# A nanobody on the helices of an oak repeat protein

Let's begin with the surface our nanobody covers: a largely helical patch on a pentatricopeptide repeat-containing protein from oak (Quercus). It offers leucines and a methionine among polar and charged side chains.

The target: MEKKGYQPDAITCGTLLNFLCKIGETGVAIRLLRKLEKENFELNVVLYNTVIDSLCKDRLVNDALNLLSEMMSKGIQPDLVTYNSLVQGLCNFGRGREAATLLNEMEQRKVMPDVQTFNILVDTLCKEGRLTEAKEVFRVMI

The starting nanobody: QVQLQESGGGLVQPGGSLRLSCAASGTISIFSVMGWYRQAPGKERELVASITYYGYTKYAESVEGRFTISRDNVKNTLYLQMNSLKPEDTAMYYCRDGFSGSWGQGTQVTVSS

Numbering runs sequentially along each chain, without an antibody scheme. Every structure and every shift in binding comes from computation, and none has been checked by experiment. Each variant is built on the best design so far, the reference, and compared with it. Changes are always in the binder.

## 1. Tyr54→Thr

In CDR2, Tyr54 rests against the target's Asn62 and Leu65. It hydrogen-bonds to Arg95 and Glu98, and also makes a backbone hydrogen bond with Asn66. With threonine, predicted affinity is much lower, and no reliable pose emerges. Threonine is probably too short to span this site.

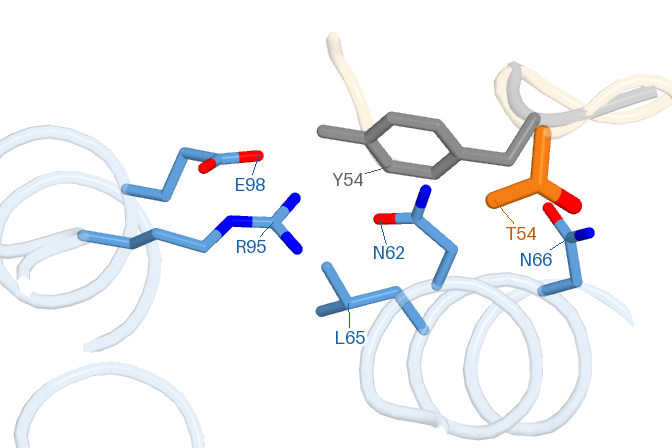
Tyr54→Thr laid onto the reference's pose near Asn62, Leu65, Asn66, Arg95 and Glu98, with the old side chain gray, the new one orange and target residues blue. These views use one predicted model apiece and draw its polar contacts as dashes; some don't hold up in repeat predictions, and the text doesn't count them.

## 2. Thr52→Ala

Thr52, also in CDR2, touches and hydrogen-bonds to the target's Asn66. Alanine is predicted to weaken binding sharply, and the binder's placement becomes uncertain. We may be losing both a polar partner for Asn66 and a close fit.

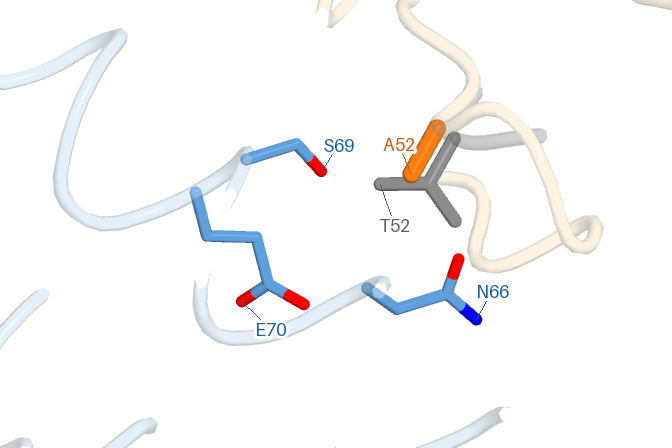
Thr52→Ala with target Asn66, Ser69 and Glu70.

## 3. Gly55→Ile

Gly55 in CDR2 only grazes the target's Asn66. Predicted affinity falls steeply with isoleucine, leaving no dependable pose. Contacts don't explain this, but glycine allows backbone turns that a branched residue resists.

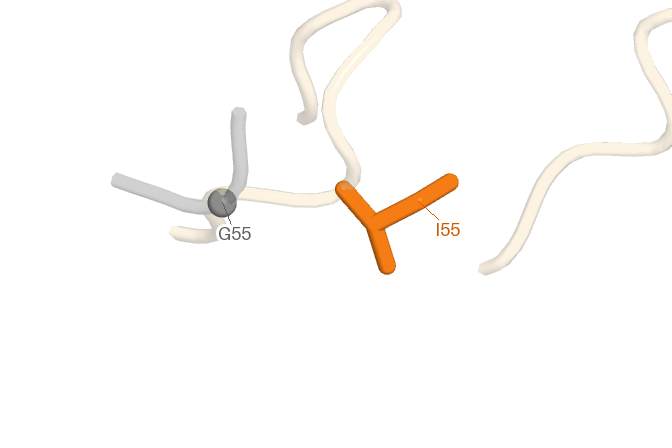
Gly55→Ile, with no target residue near enough to draw.

## 4. Ile30→Tyr

Over in CDR1, Ile30 leans on the target's Thr101. Tyrosine is predicted to weaken binding. It touches Glu98 as well as Thr101, but the binder's Phe31 loses its Thr101 contact and its backbone hydrogen bond with Ser69. The larger ring may displace its neighbor.

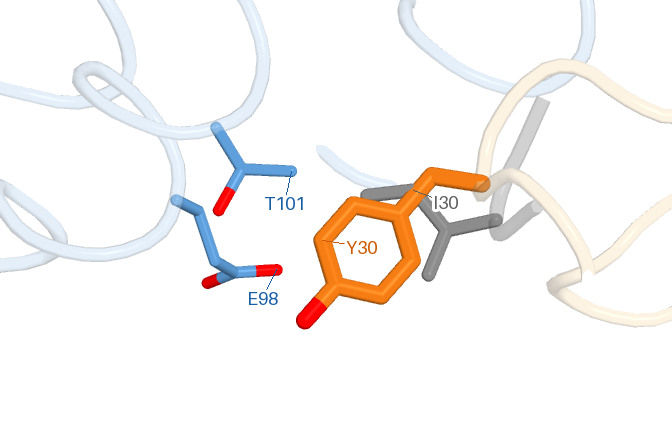
Ile30→Tyr with target Glu98 and Thr101.

## 5. Thr52→Leu

We return to Thr52 and its hydrogen bond with the target's Asn66. Leucine gives a far lower predicted affinity, with no trustworthy pose. Since smaller and larger nonpolar residues both fare poorly, the hydroxyl looks important.

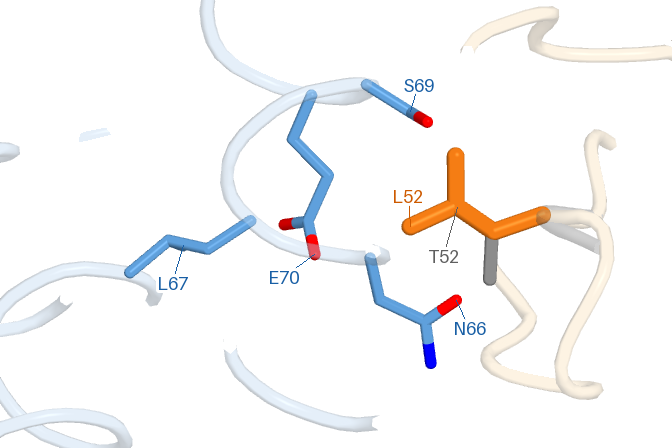
Thr52→Leu laid onto the reference's pose near target Asn66, Leu67, Ser69 and Glu70.

## 6. Tyr53→Phe

Tyr53 in CDR2 merely brushes the target's Asn66. Removing its hydroxyl is predicted to weaken binding greatly. Phenylalanine brushes Asn66 too, while the binder's Phe31 loses touch with Thr101. That hardly accounts for so large an effect.

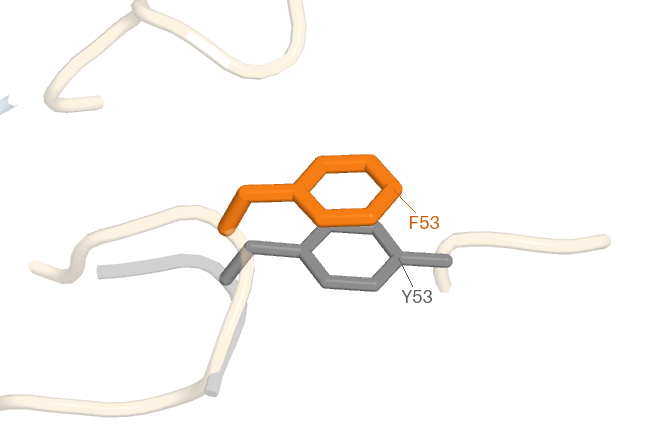
Tyr53→Phe, with no target residue within drawing range.

## 7. Phe31→Tyr

Phe31 in CDR1 sits against the target's Leu68, Thr101, Leu102 and Glu105, and makes a backbone hydrogen bond with Ser69. Predicted affinity is lower with tyrosine. The new ring gains Met72 but gives up Thr101 and Ser69, and the binder's Phe99 loses Met72 and Glu105. Perhaps the added hydroxyl crowds a largely greasy site.

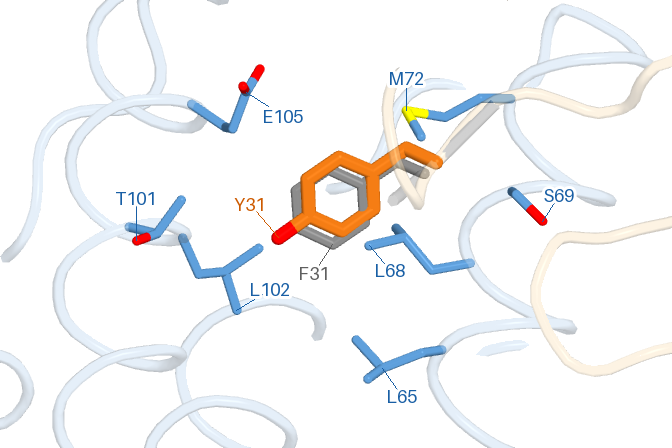
Phe31→Tyr among target Leu68, Ser69, Met72, Thr101, Leu102 and Glu105.

## 8. Tyr54→Trp

Tyr54, remember, reaches from the target's Asn62 and Leu65 to Arg95 and Glu98. Tryptophan is predicted to weaken binding severely, and the pose is unresolved. A big aromatic side chain seems insufficient, perhaps because its shape and polar group differ from tyrosine's.

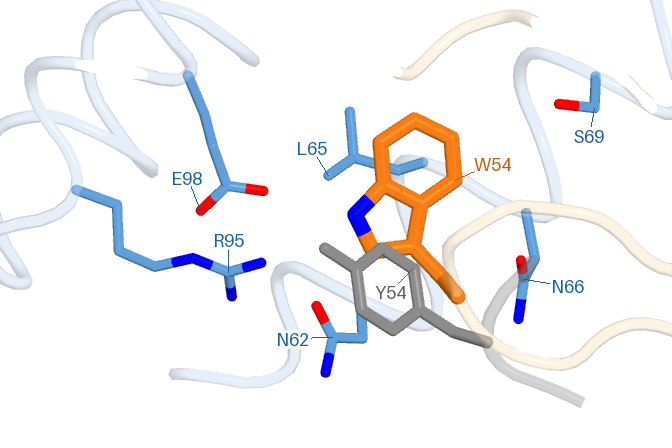
Tyr54→Trp with target Asn62, Leu65, Asn66, Arg95 and Glu98.

## 9. Phe99→Tyr

In CDR3, Phe99 lies against the target's Met72 and Glu105. This change is predicted to strengthen binding, and the variant becomes the reference. Tyr99 leaves Met72 but keeps Glu105 and now hydrogen-bonds to it, while the binder's Lys58 gains a salt bridge with Glu70. Pairing a hydroxyl with a carboxylate is the likely benefit.

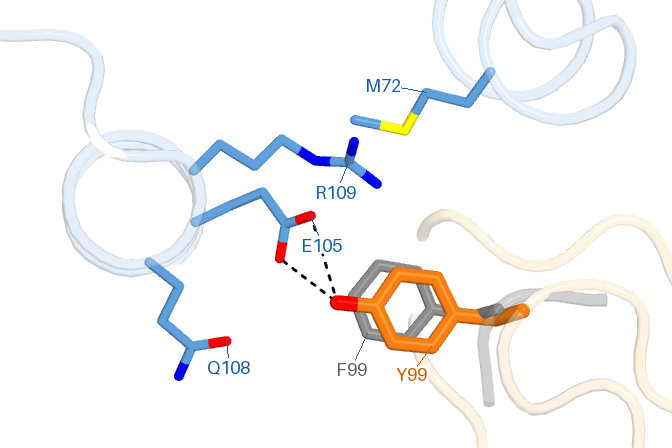
Phe99→Tyr with target Met72, Glu105, Gln108 and Arg109.

## 10. Tyr53→Leu

Back to Tyr53, which scarcely meets the target's Asn66. With leucine, predicted affinity is far lower and no credible pose appears. Both replacements tried here are costly, so tyrosine may support the loop's shape, though the contacts cannot tell us.

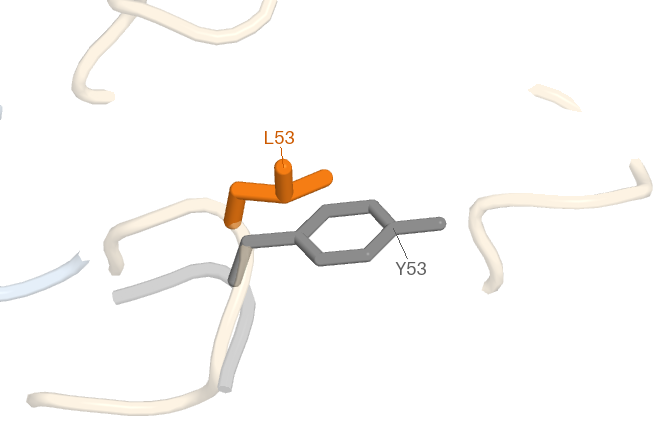
Tyr53→Leu, with no target residue close enough to show.

## 11. Phe31→Leu

In the current reference, Phe31 touches the target's Leu68, Met72, Thr101, Leu102 and Glu105, and keeps its backbone bond with Ser69. Predicted affinity is higher with leucine, so we carry it forward alongside Tyr99.

Leu31 retains Leu68, Met72, Leu102 and Glu105. Elsewhere in the binder, Ile30 gains Glu98 and Lys58 loses its salt bridge with Glu70. Tyrosine at 31 touched the same residues as leucine, so the likely advantage lies in how a smaller, nonpolar side chain fits them.

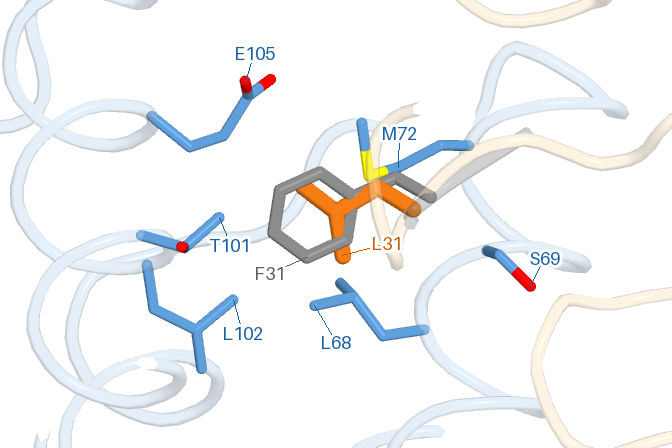
Phe31→Leu among target Leu68, Ser69, Met72, Thr101, Leu102 and Glu105.

## 12. Val33→Thr

Val33 in CDR1 nestles against the target's Ser69 and Ser73. Threonine is predicted to weaken binding. Yet it makes backbone and side-chain hydrogen bonds with Ser69, while the binder's Leu31 gains a backbone bond with Ser69 and Tyr56 a hydrogen bond with Arg34. These may not repay the lost Ser73 contact and the cost of taking a hydroxyl out of water.

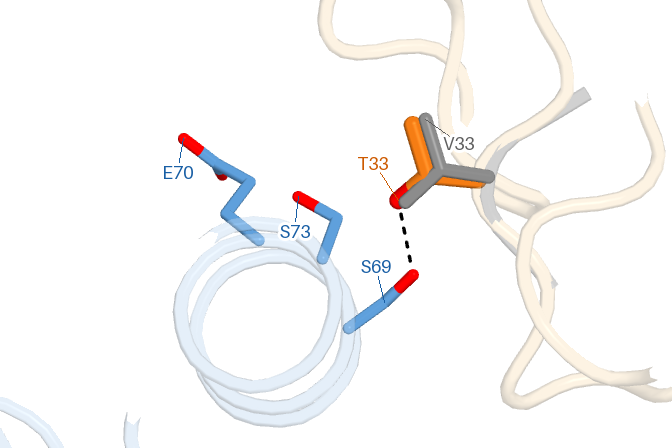
Val33→Thr with target Ser69, Glu70 and Ser73.

## 13. Leu31→Pro

Leu31 fits against the target's Leu68, Met72, Leu102 and Glu105. Proline lowers predicted affinity drastically, and the complex has no convincing pose. Its short ring probably leaves the site underfilled and constrains CDR1's backbone.

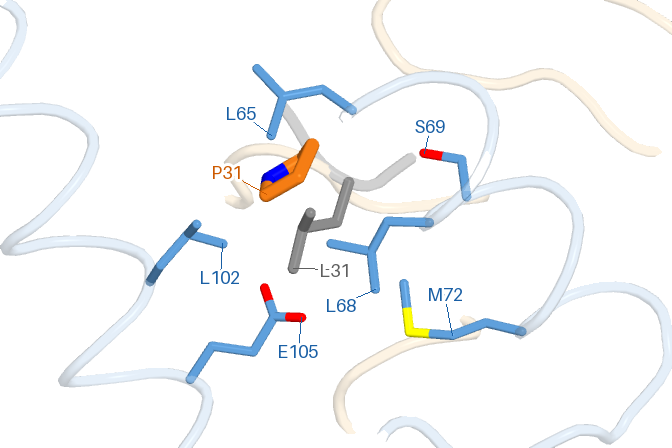
Leu31→Pro with target Leu65, Leu68, Ser69, Met72, Leu102 and Glu105.

## 14. Leu31→Met

Again we replace the leucine that meets the target's Leu68, Met72, Leu102 and Glu105. Predicted affinity is essentially unchanged, and the reference keeps leucine. Methionine makes the same contacts, suggesting that either medium-sized, nonaromatic hydrophobic side chain suits this site.

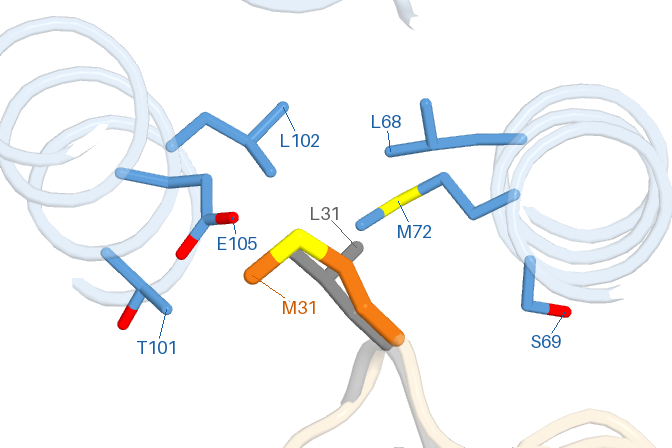
Leu31→Met among target Leu68, Ser69, Met72, Thr101, Leu102 and Glu105.

## 15. Tyr54→Ser

Tyr54 still lies on the target's Asn62 and Leu65 while bonding to Asn66, Arg95 and Glu98. Serine is predicted to weaken binding heavily, with no settled pose. Like threonine, it presumably holds its hydroxyl too near the backbone to reach the charged pair.

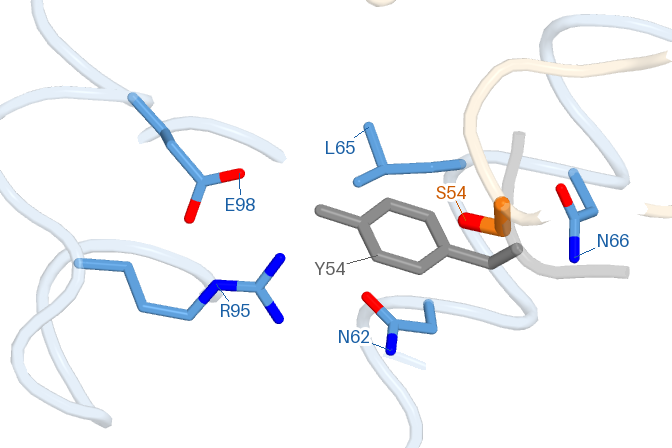
Tyr54→Ser with target Asn62, Leu65, Asn66, Arg95 and Glu98.

## 16. Tyr54→Phe

Now we keep the ring that meets the target's Asn62 and Leu65, removing only the hydroxyl that serves Arg95 and Glu98. Predicted affinity is much lower, and the pose is again uncertain. Taken together, the changes at 54 suggest that the site needs a hydroxyl held at the end of tyrosine's ring.

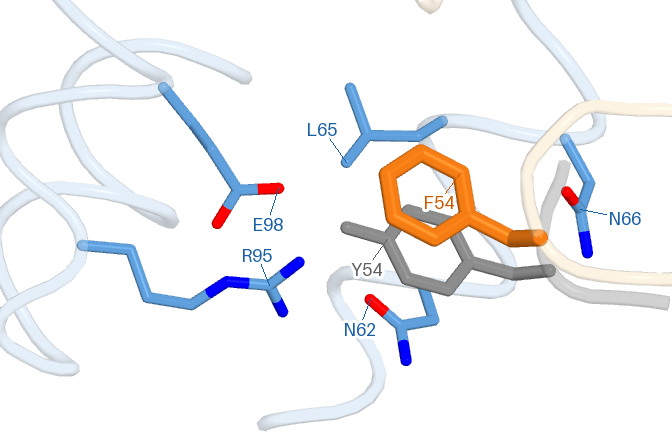
Tyr54→Phe with target Asn62, Leu65, Asn66, Arg95 and Glu98.

## 17. Lys58→Tyr

Lys58 in CDR2 forms a salt bridge with the target's Glu37. Tyrosine is predicted to weaken binding by a wide margin. It finds no lasting contact, while the binder's Tyr56 trades Glu70 for contact and a hydrogen bond with Asp63, and Ile30 picks up Leu65. Losing the charge pair may let the binder shift.

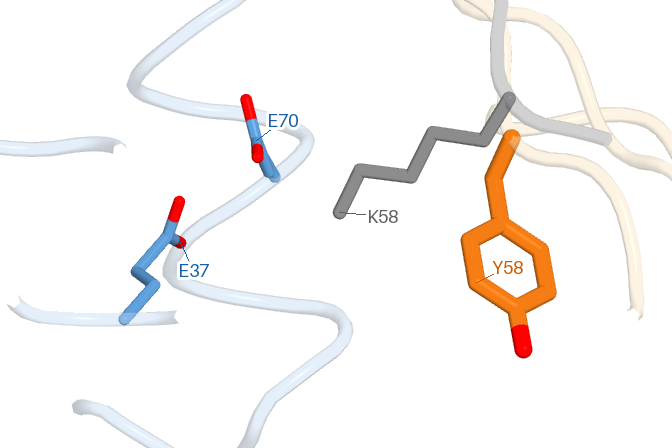
Lys58→Tyr with target Glu37 and Glu70.

## What this target asks of a binder

The best design overall carries Phe31→Leu + Phe99→Tyr. Its predicted affinity is higher than the starting nanobody's, and its modelled interface is moderately confident.

Its sequence: QVQLQESGGGLVQPGGSLRLSCAASGTISILSVMGWYRQAPGKERELVASITYYGYTKYAESVEGRFTISRDNVKNTLYLQMNSLKPEDTAMYYCRDGYSGSWGQGTQVTVSS

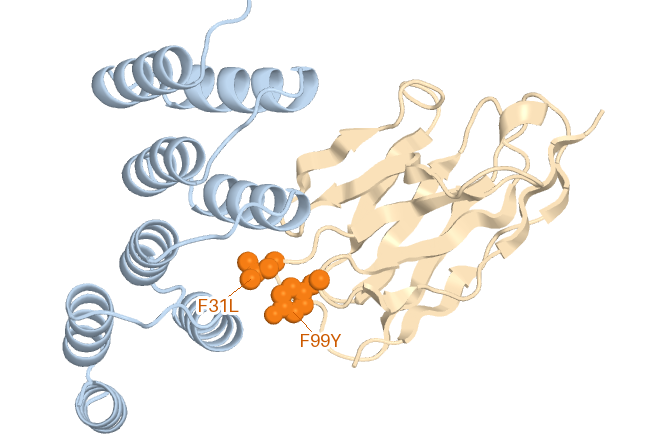
The whole final complex, with the target pale blue, the binder pale orange and the side chains changed from the start as orange spheres.

In CDR2, the predictions favor Tyr54 for the target's Arg95 and Glu98, Thr52 for Asn66, and a positive charge at 58 facing Glu37. The binder's Tyr53 and Gly55 are favored despite minimal contact. Its Tyr56 covers Arg34, Asn66 and Glu70, but is never varied here.

In CDR1, they favor nonpolar side chains: leucine or methionine at 31 against the target's Leu68, Met72 and Leu102, with isoleucine at 30 by Thr101 and valine at 33 by Ser69 and Ser73. In CDR3, they favor tyrosine at 99, bonding to Glu105.

The predictions argue against rings at 30 and 31, including proline at 31, and against stripping CDR2 of its hydroxyls, glycine or charge. And as threonine at 33 shows, extra hydrogen bonds alone need not raise predicted affinity.